# Substitutions in a minibinder against YaaA

The starting design is a 63-residue minibinder that rests a strand and a helix against its target, the bacterial UPF0246 protein YaaA. All structures and binding outcomes here are computed predictions, not measurements.

Target: MIVLISPAKTLDYSPTNITTETQPEFKKEIGELVAIMKKKSSKAIQELMGVSENLAELNVARYHQFSDVFDGDNSKQALLAFKGDVYTHIDVASFSEEDFSFAQGHLRILSGLYGLLRPLDRIQPYRLEMGIKLKIKSQRSLWILGLKNHQCNK

Starting design: MFIIKIPDEPLDDEHLEKVADLIENYDDFEDEEGVEEFVSEDGPVLTIDFVPGSATITVRRLN

This is the structural model for those sequences.
């Protein structure tokens, strides 16, 4: 059994001592979505996602800074980067290596950009709400692909 | 915030589409409570057990 949880809207990129990491599985598809979002003006992002002007400008900067290389300078493990009520209650500071290994096999984080994340998958700063209709690409195809990949790899 | 529990049994394409519907429209299901079943003629039954903020998916064979 795996558990899917929703992403948080808030990210925390403060430093972490956790060095174990994996890479997101859908880098090609992620890059295609980023390319679509890069073409959008701040106003278009504001209207698309229903966010303030300041938050839309932040996200314009995030998409333009996005790199196809995920390293310790530009990214953080997903379970550590997401901040929200559920993620605040997950006491990752108390996790052993065995706890991270178990979570890596049993927990998946949904993402409008990344599709389906493992807890230790590195993510770069982003905001893309789930359920946004993009004319060229569908977020749901990544969620289905992520679930299929899990079923094939166990 | 919502949680979806996925069983170990492989989901077929129709069932995966149903899970994707749940993910995409979770606001419609956030306060949902009860059990829904999706029956195919020759395949396993997909069961979704809703409680507020969570959906548990199970798969069982008929007979």
């Amino acid at each position: 059994m795996i558990v899917l949880i929703s992403p948080a809207k808030t990210l925390d990129y403060s430093p972490t001592n956790i060095t174990t990491e994996t890479q997101p599985e859908f880098k090609k598809e992620i890059g295609e979505l980023v390319a679509i979002m890069k073409k959008k003006s701040s106003k278009a992002i504001q209207e698309l996602m229903g966010v303030s002007e300041n938050l839309a400008e932040l996200n314009v900067a995030r998409y333009h800074q996005f790199s196809d290389v995920f390293d310790g300078d530009n990214s953080k493990q997903a379970l550590l980067a997401f901040k929200g009520d559920v993620y605040t209650h997950i006491d990752v500071a108390s996790f052993s290596e065995e706890d991270f290994s178990f979570a890596q096999g049993h927990l998946r984080i949904l993402s409008g950009l990344y599709g389906l994340l493992r807890p230790l998958d590195r993510i770069q700063p982003y905001r893309l709400e789930m359920g946004i209709k993009l004319k060229i690409k569908s977020q749901r195809s990544l969620w289905i692909l992520g679930l299929k990949n899990h079923q094939c790899n166990k | 915030m919502f949680i979806i529990k996925i069983p170990d049994e492989p989901l077929d394409d129709e069932h995966l589409e149903k899970v994707a519907d749940l993910i995409e429209n979770y606001d419609d299901f956030e306060d949902e409570e009860g059990v829904e079943e999706f029956v195919s003629e020759d395949g396993p039954v997909l069961t979704i057990d809703f409680v507020p903020g969570s959906a548990t998916i199970t798969v069982r064979r008929l007979n």

Target residues are always labelled as such; all others are the binder's. In the strand, I4 and I6 form backbone hydrogen bonds with target L4 and I2. The helix lays L16, V19, A20 and I23 over a patch including target W143, I144 and L147, while its acidic residues pair with target K133, R140 and K148. This design begins as the current lead.

## 1. F29L

Q: Helix residue F29 makes no lasting target contact. Is the F29L variant's predicted binding stronger or weaker?

A: Neither; about equal. Leucine also makes no lasting contact, which probably explains the tolerance. The starting design remains the lead.

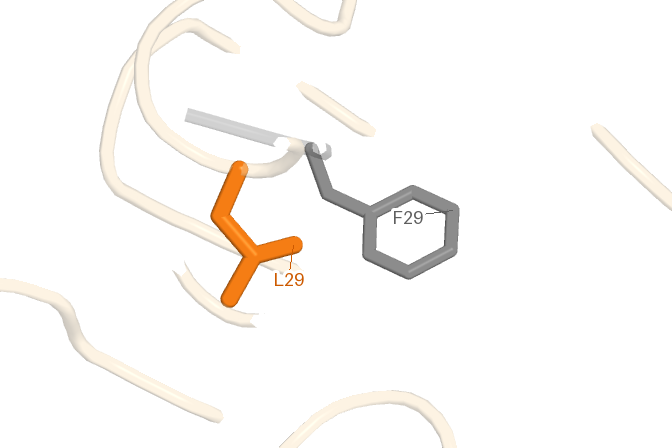
F29L, with the old side chain gray and the new one orange; target residues, blue in close-ups, are too distant to appear. Each close-up shows one of several predicted models, with close polar atoms joined by dashes; only those that persist from model to model count as bonds in the text.

## 2. I4W

Q: Strand residue I4 pairs with and leans against target L4. Does I4W weaken the modelled interaction?

A: Yes, greatly. The variant cannot be placed reliably on the target. Tryptophan may be too bulky to let the strands pair.

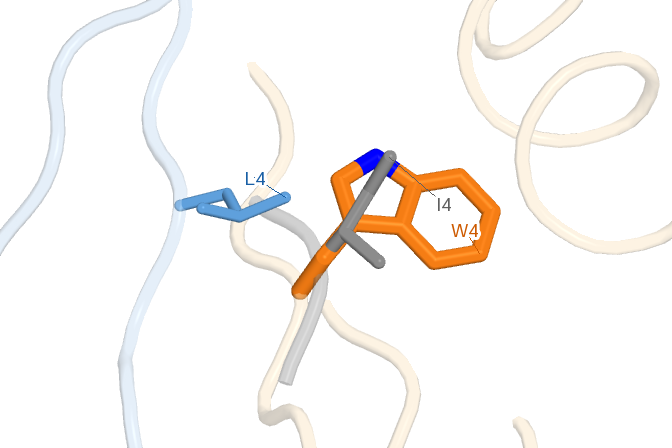
I4W beside target L4.

## 3. I4L and V19M

Q: I4 touches target L4, and helix residue V19 touches target L147. Are I4L and V19M together deleterious to predicted binding?

A: Yes, severely. Both keep their contacts, but D8 and L11 lose hydrogen bonds to target K154 and Q151. Altered side-chain shapes may shift the intervening loop; neither substitution can be blamed alone.

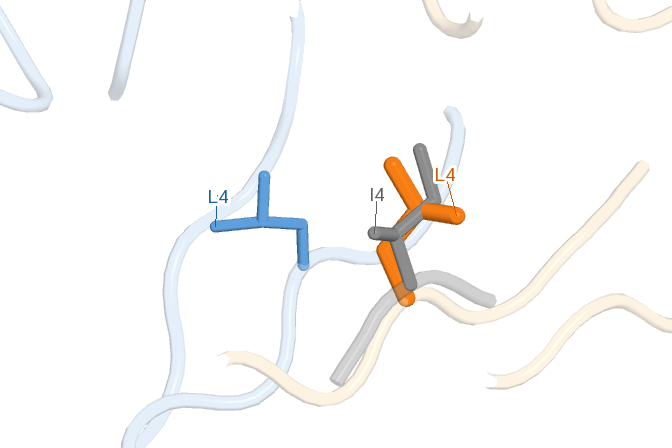
I4L beside target L4.

## 4. F2P

Q: Loop residue F2 hydrogen-bonds to target S6 and touches target L110 and M130. Is F2P a help, a hindrance or neither for predicted binding?

A: Neither, really. Proline gives up these contacts, while M1 shifts from target V86 and Y87 to target L110, perhaps compensating. The lead is unchanged.

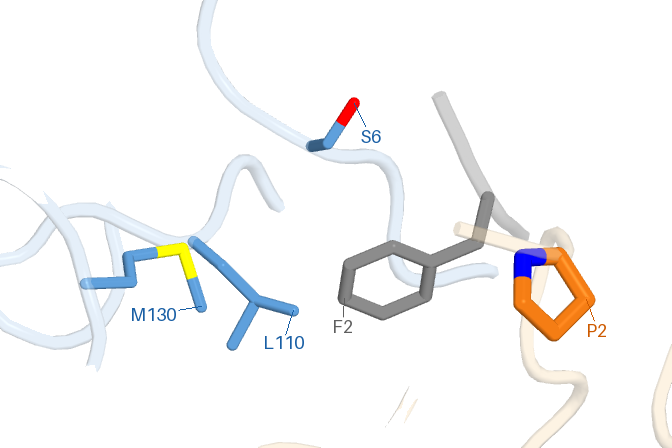
F2P with target S6, L110 and M130.

## 5. I3W and A20D

Q: Strand residue I3 meets target I5; helix residue A20 meets target R140 and I144. Is I3W with A20D favourable or unfavourable for computed binding?

A: Strongly unfavourable, with no dependable binding position. Aspartate may bury a charge against a hydrophobic surface, or tryptophan may crowd the strand.

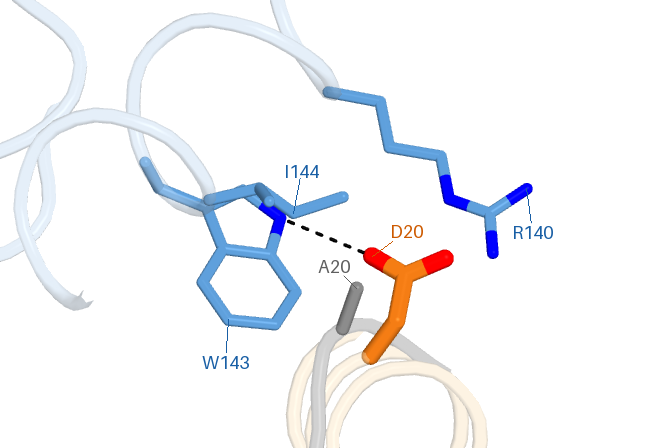
A20D with target R140, W143 and I144.

## 6. F2K and A20V

Q: F2 contacts target S6, L110 and M130; A20 contacts target R140 and I144. After F2K and A20V, is binding predicted to be more or less avid?

A: More avid, it seems, and this variant becomes the current lead. V20 also reaches target W143, K2 only grazes the target, and Y26 engages target S6 and L110. Fuller helix packing may outweigh losses elsewhere, though neither substitution is isolated.

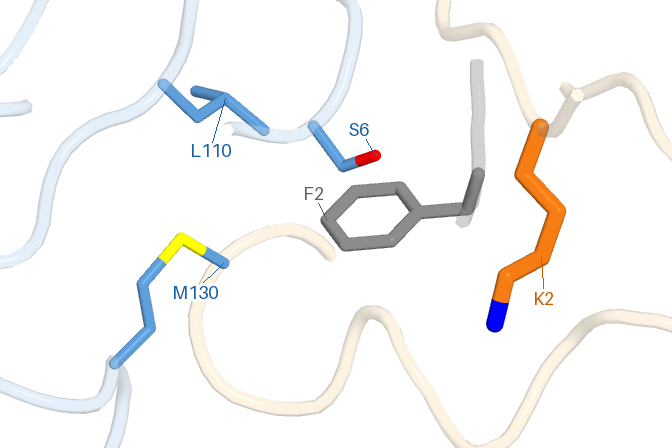
F2K with target S6, L110 and M130.

## 7. K2R and L16R

Q: K2 brushes target L4, I5 and S6; helix residue L16 rests on target L147 and K148. With K2R and L16R, is predicted binding stronger or weaker?

A: Much weaker. R2 hydrogen-bonds to target S6, but R16 disengages, D13 and E17 lose their salt bridges, and V19 leaves target L147. A positive charge near target K148 plausibly unseats the helix, although K2R may contribute.

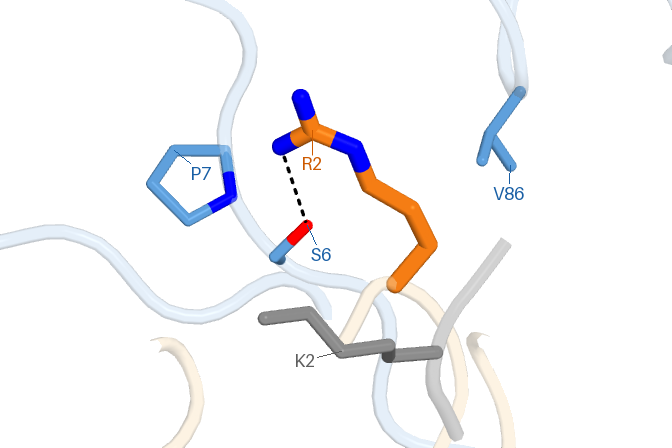
K2R with target S6, P7 and V86.

## 8. I4L, E9H, P10L and E24K

Q: I4 pairs with target L4, and loop residues E9 and P10 skim target Q151. Helix residue E24 salt-bridges target R140 and touches target W143. Do I4L, E9H, P10L and E24K weaken the modelled interaction?

A: Yes, greatly; no reliable complex emerges. Repulsion between K24 and target R140 is one possible cause among several.

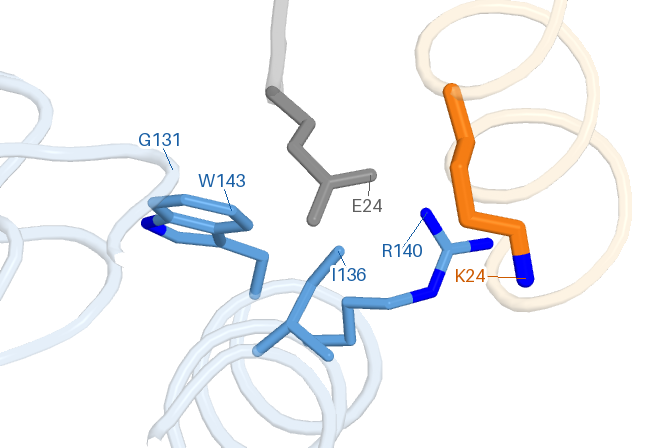
E24K laid onto the earlier design's pose, with target G131, I136, R140 and W143.

## 9. Y26M

Q: Helix residue Y26 hydrogen-bonds to the backbone of target S6 and touches target L110 and M130. Is Y26M deleterious to predicted binding?

A: No; it is advantageous, and joins the current lead. Methionine keeps the packing without the hydrogen bond, and D8 gains a salt bridge to target K154. A flexible hydrophobic chain may fit this surface better than a rigid ring.

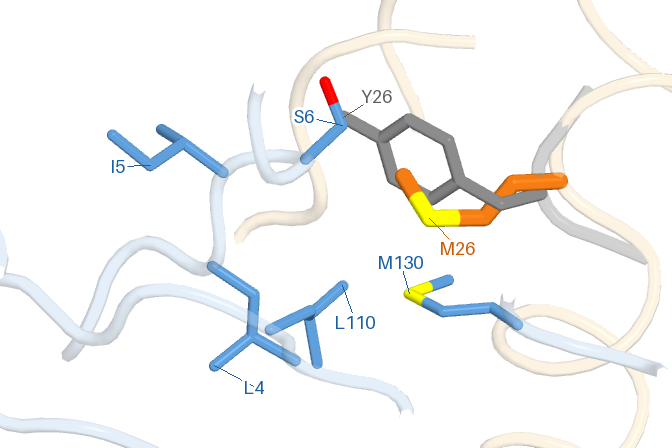
Y26M with target L4, I5, S6, L110 and M130.

## 10. M1L and M26A

Q: Terminal M1 grazes target S6; M26 lies against target S6, L110 and M130. Are M1L and M26A a help, a hindrance or neither for computed binding?

A: A major hindrance, leaving the binder's placement uncertain. Alanine is probably too short to fill methionine's space, though M1L may share responsibility.

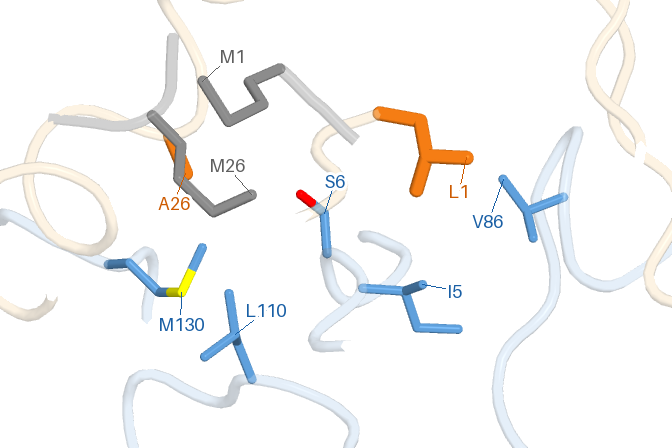
M26A and M1L with target I5, S6, V86, L110 and M130.

## 11. L11I, L22V, F29L and P44S

Q: Loop residue L11 brushes target Q151. L22 and F29 in the helix and P44 in a later strand lack lasting target contacts. Are L11I, L22V, F29L and P44S favourable or unfavourable for predicted binding?

A: Favourable, and all enter the current lead. I11 settles against target Q151 with a backbone hydrogen bond, M1 reaches target I5 and V86, and I3 meets target V3. Some contacts lapse, including D8's salt bridge. A better-seated loop and strand may explain the gain, which belongs to the whole set.

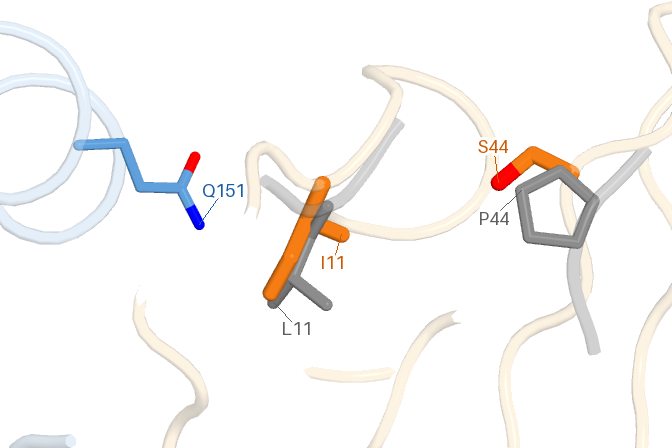
L11I and P44S, with target Q151.

## 12. E9D, P10K, V20L and I23L

Q: E9 and P10 skim target Q151. In the helix, V20 touches target R140, W143 and I144, and I23 touches target L4, L110 and W143. After E9D, P10K, V20L and I23L, is modelled binding more or less avid?

A: Far less avid, it seems. D9 hydrogen-bonds to target Q151 while I11 lets go, and L23 misses target L4. Either the loop rearrangement or the reshaped helix face could be responsible.

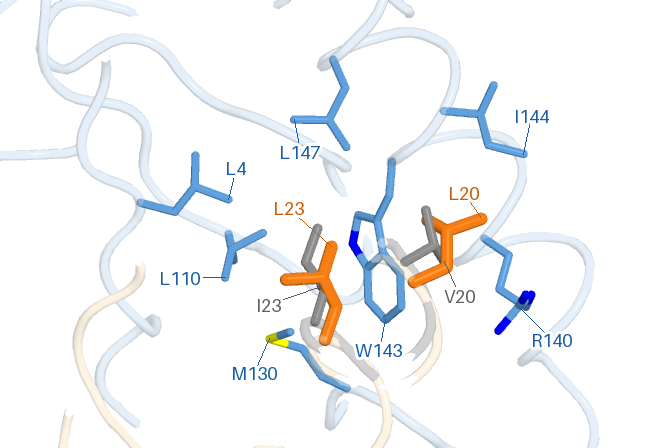
I23L and V20L with target L4, L110, R140, W143 and I144.

## 13. I11V

Q: I11 holds target Q151 through packing and a backbone hydrogen bond. Is the I11V variant's predicted binding stronger or weaker?

A: Weaker. Valine only grazes target Q151, and D8 loses its hydrogen bond to target H150. Leucine also made little contact here, so both isoleucine's length and its branching may matter.

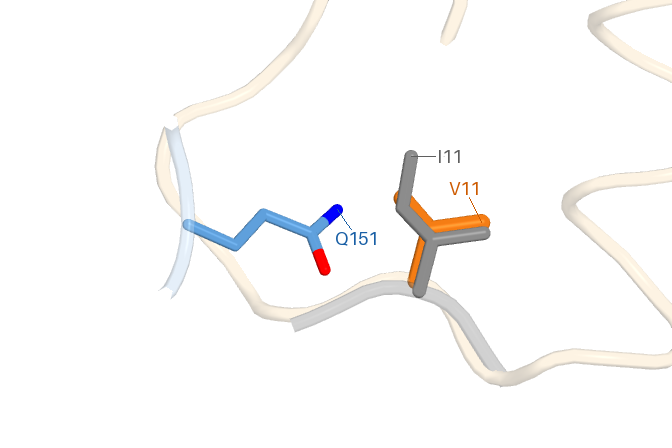
I11V beside target Q151.

## 14. E24I

Q: E24 salt-bridges target R140 and lies against target W143. Does E24I weaken the computed interaction?

A: Yes, greatly. Isoleucine touches both residues but cannot form the salt bridge, and M1 and I3 lose contacts. Hydrophobic contact apparently cannot replace charge pairing here.

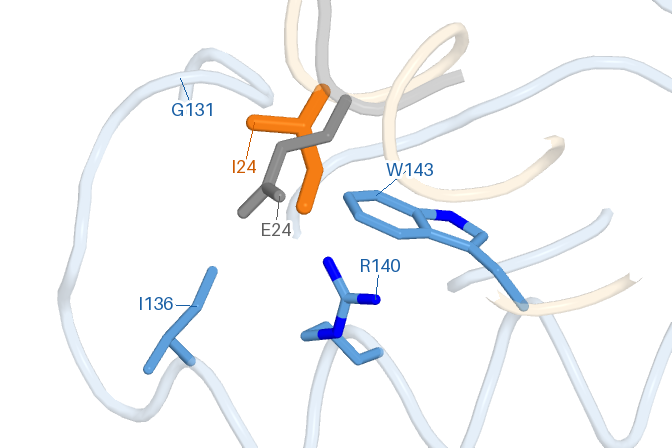
E24I with target G131, I136, R140 and W143.

## 15. D8V

Q: Loop residue D8 hydrogen-bonds to target H150 and the backbone of target M1. Is D8V deleterious to predicted binding?

A: Yes, severely. Valine rests against target M1 and I2 without those bonds, and I3, I6 and M26 each lose some contact. Aspartate's bonds probably secure the end of the strand pairing.

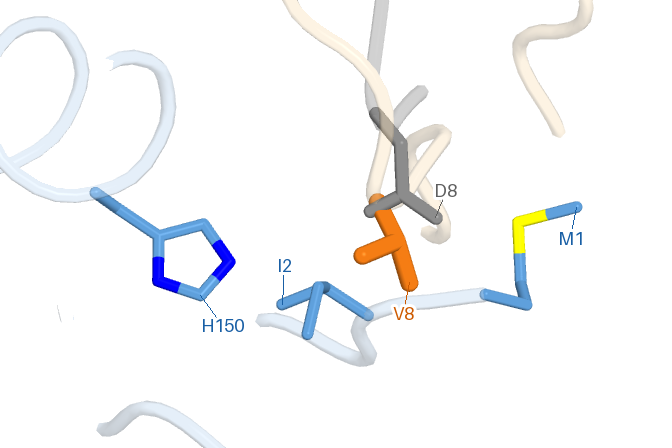
D8V with target M1, I2 and H150.

## 16. I4F, I11L, V19F and E24Y

Q: I4, I11 and V19 contact target L4, Q151 and L147, respectively; E24 contacts target R140 and W143. Are I4F, I11L, V19F and E24Y a help, a hindrance or neither for modelled binding?

A: A major hindrance, with no trustworthy bound arrangement. The aromatic rings may crowd the interface, and removing E24's charge is already costly in E24I.

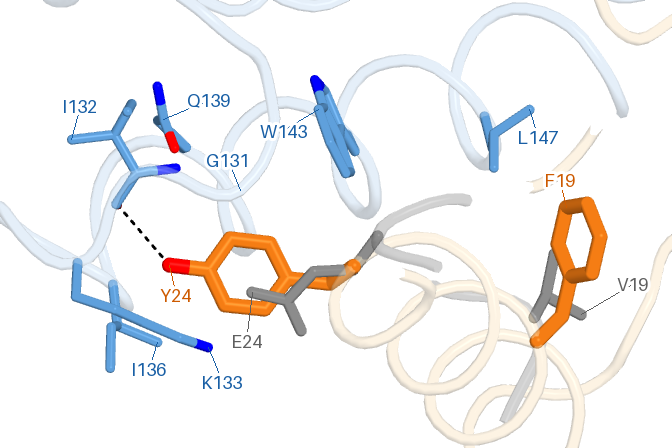
E24Y and V19F with target residues including K133, W143 and L147.

## 17. D8I

Q: The current lead retains D8, hydrogen-bonded to target M1 and H150. Is D8I favourable or unfavourable for predicted binding?

A: Strongly unfavourable. Isoleucine touches target I2 and K154, but aspartate's bonds disappear, as does I11's bond to target Q151. As with valine, a nonpolar side chain seems unable to anchor this loop.

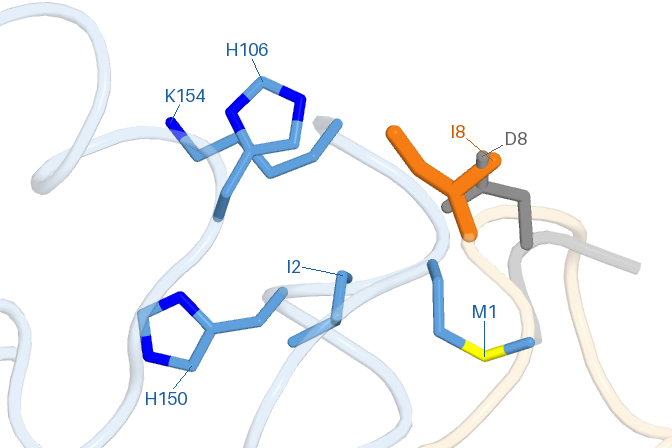
D8I with target M1, I2, H106, H150 and K154.

## What this target wants

The best design is variant 11, carrying F2K, L11I, A20V, L22V, Y26M, F29L and P44S. It is predicted to bind far better than the start, with a confidently modelled interface.

Final design: MKIIKIPDEPIDDEHLEKVVDVIENMDDLEDEEGVEEFVSEDGSVLTIDFVPGSATITVRRLN

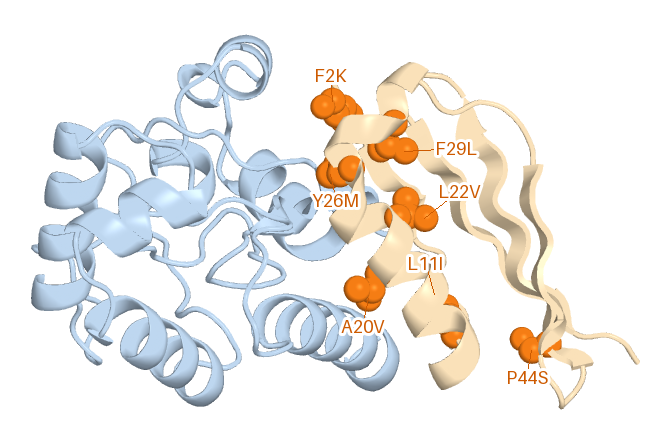
The final complex, with the target pale blue, the binder pale orange and side chains that differ from the start as orange spheres.

The predictions favour a strand that pairs with target I2 and L4 through I6 and I4. In the following loop, they favour aspartate at position 8 for hydrogen bonds to target M1 and H150, and isoleucine at 11 against target Q151.

Along the helix, they favour an aliphatic face of L16, V19, V20 and I23 over target W143, I144 and L147, with methionine at 26 beside target L110. Acids border this face: D13 pairs with target K148, and E17, D21 and E24 with target R140. Of these acids, only E24 is tested.

Positions 2 and 29 appear tolerant. The predictions argue against tryptophan at 4, valine at 11 and hydrophobic replacements for D8 or E24. Less certainly, because these changes come in combinations, they disfavour charge at 16 or 20, larger residues at 19 and alanine at 26.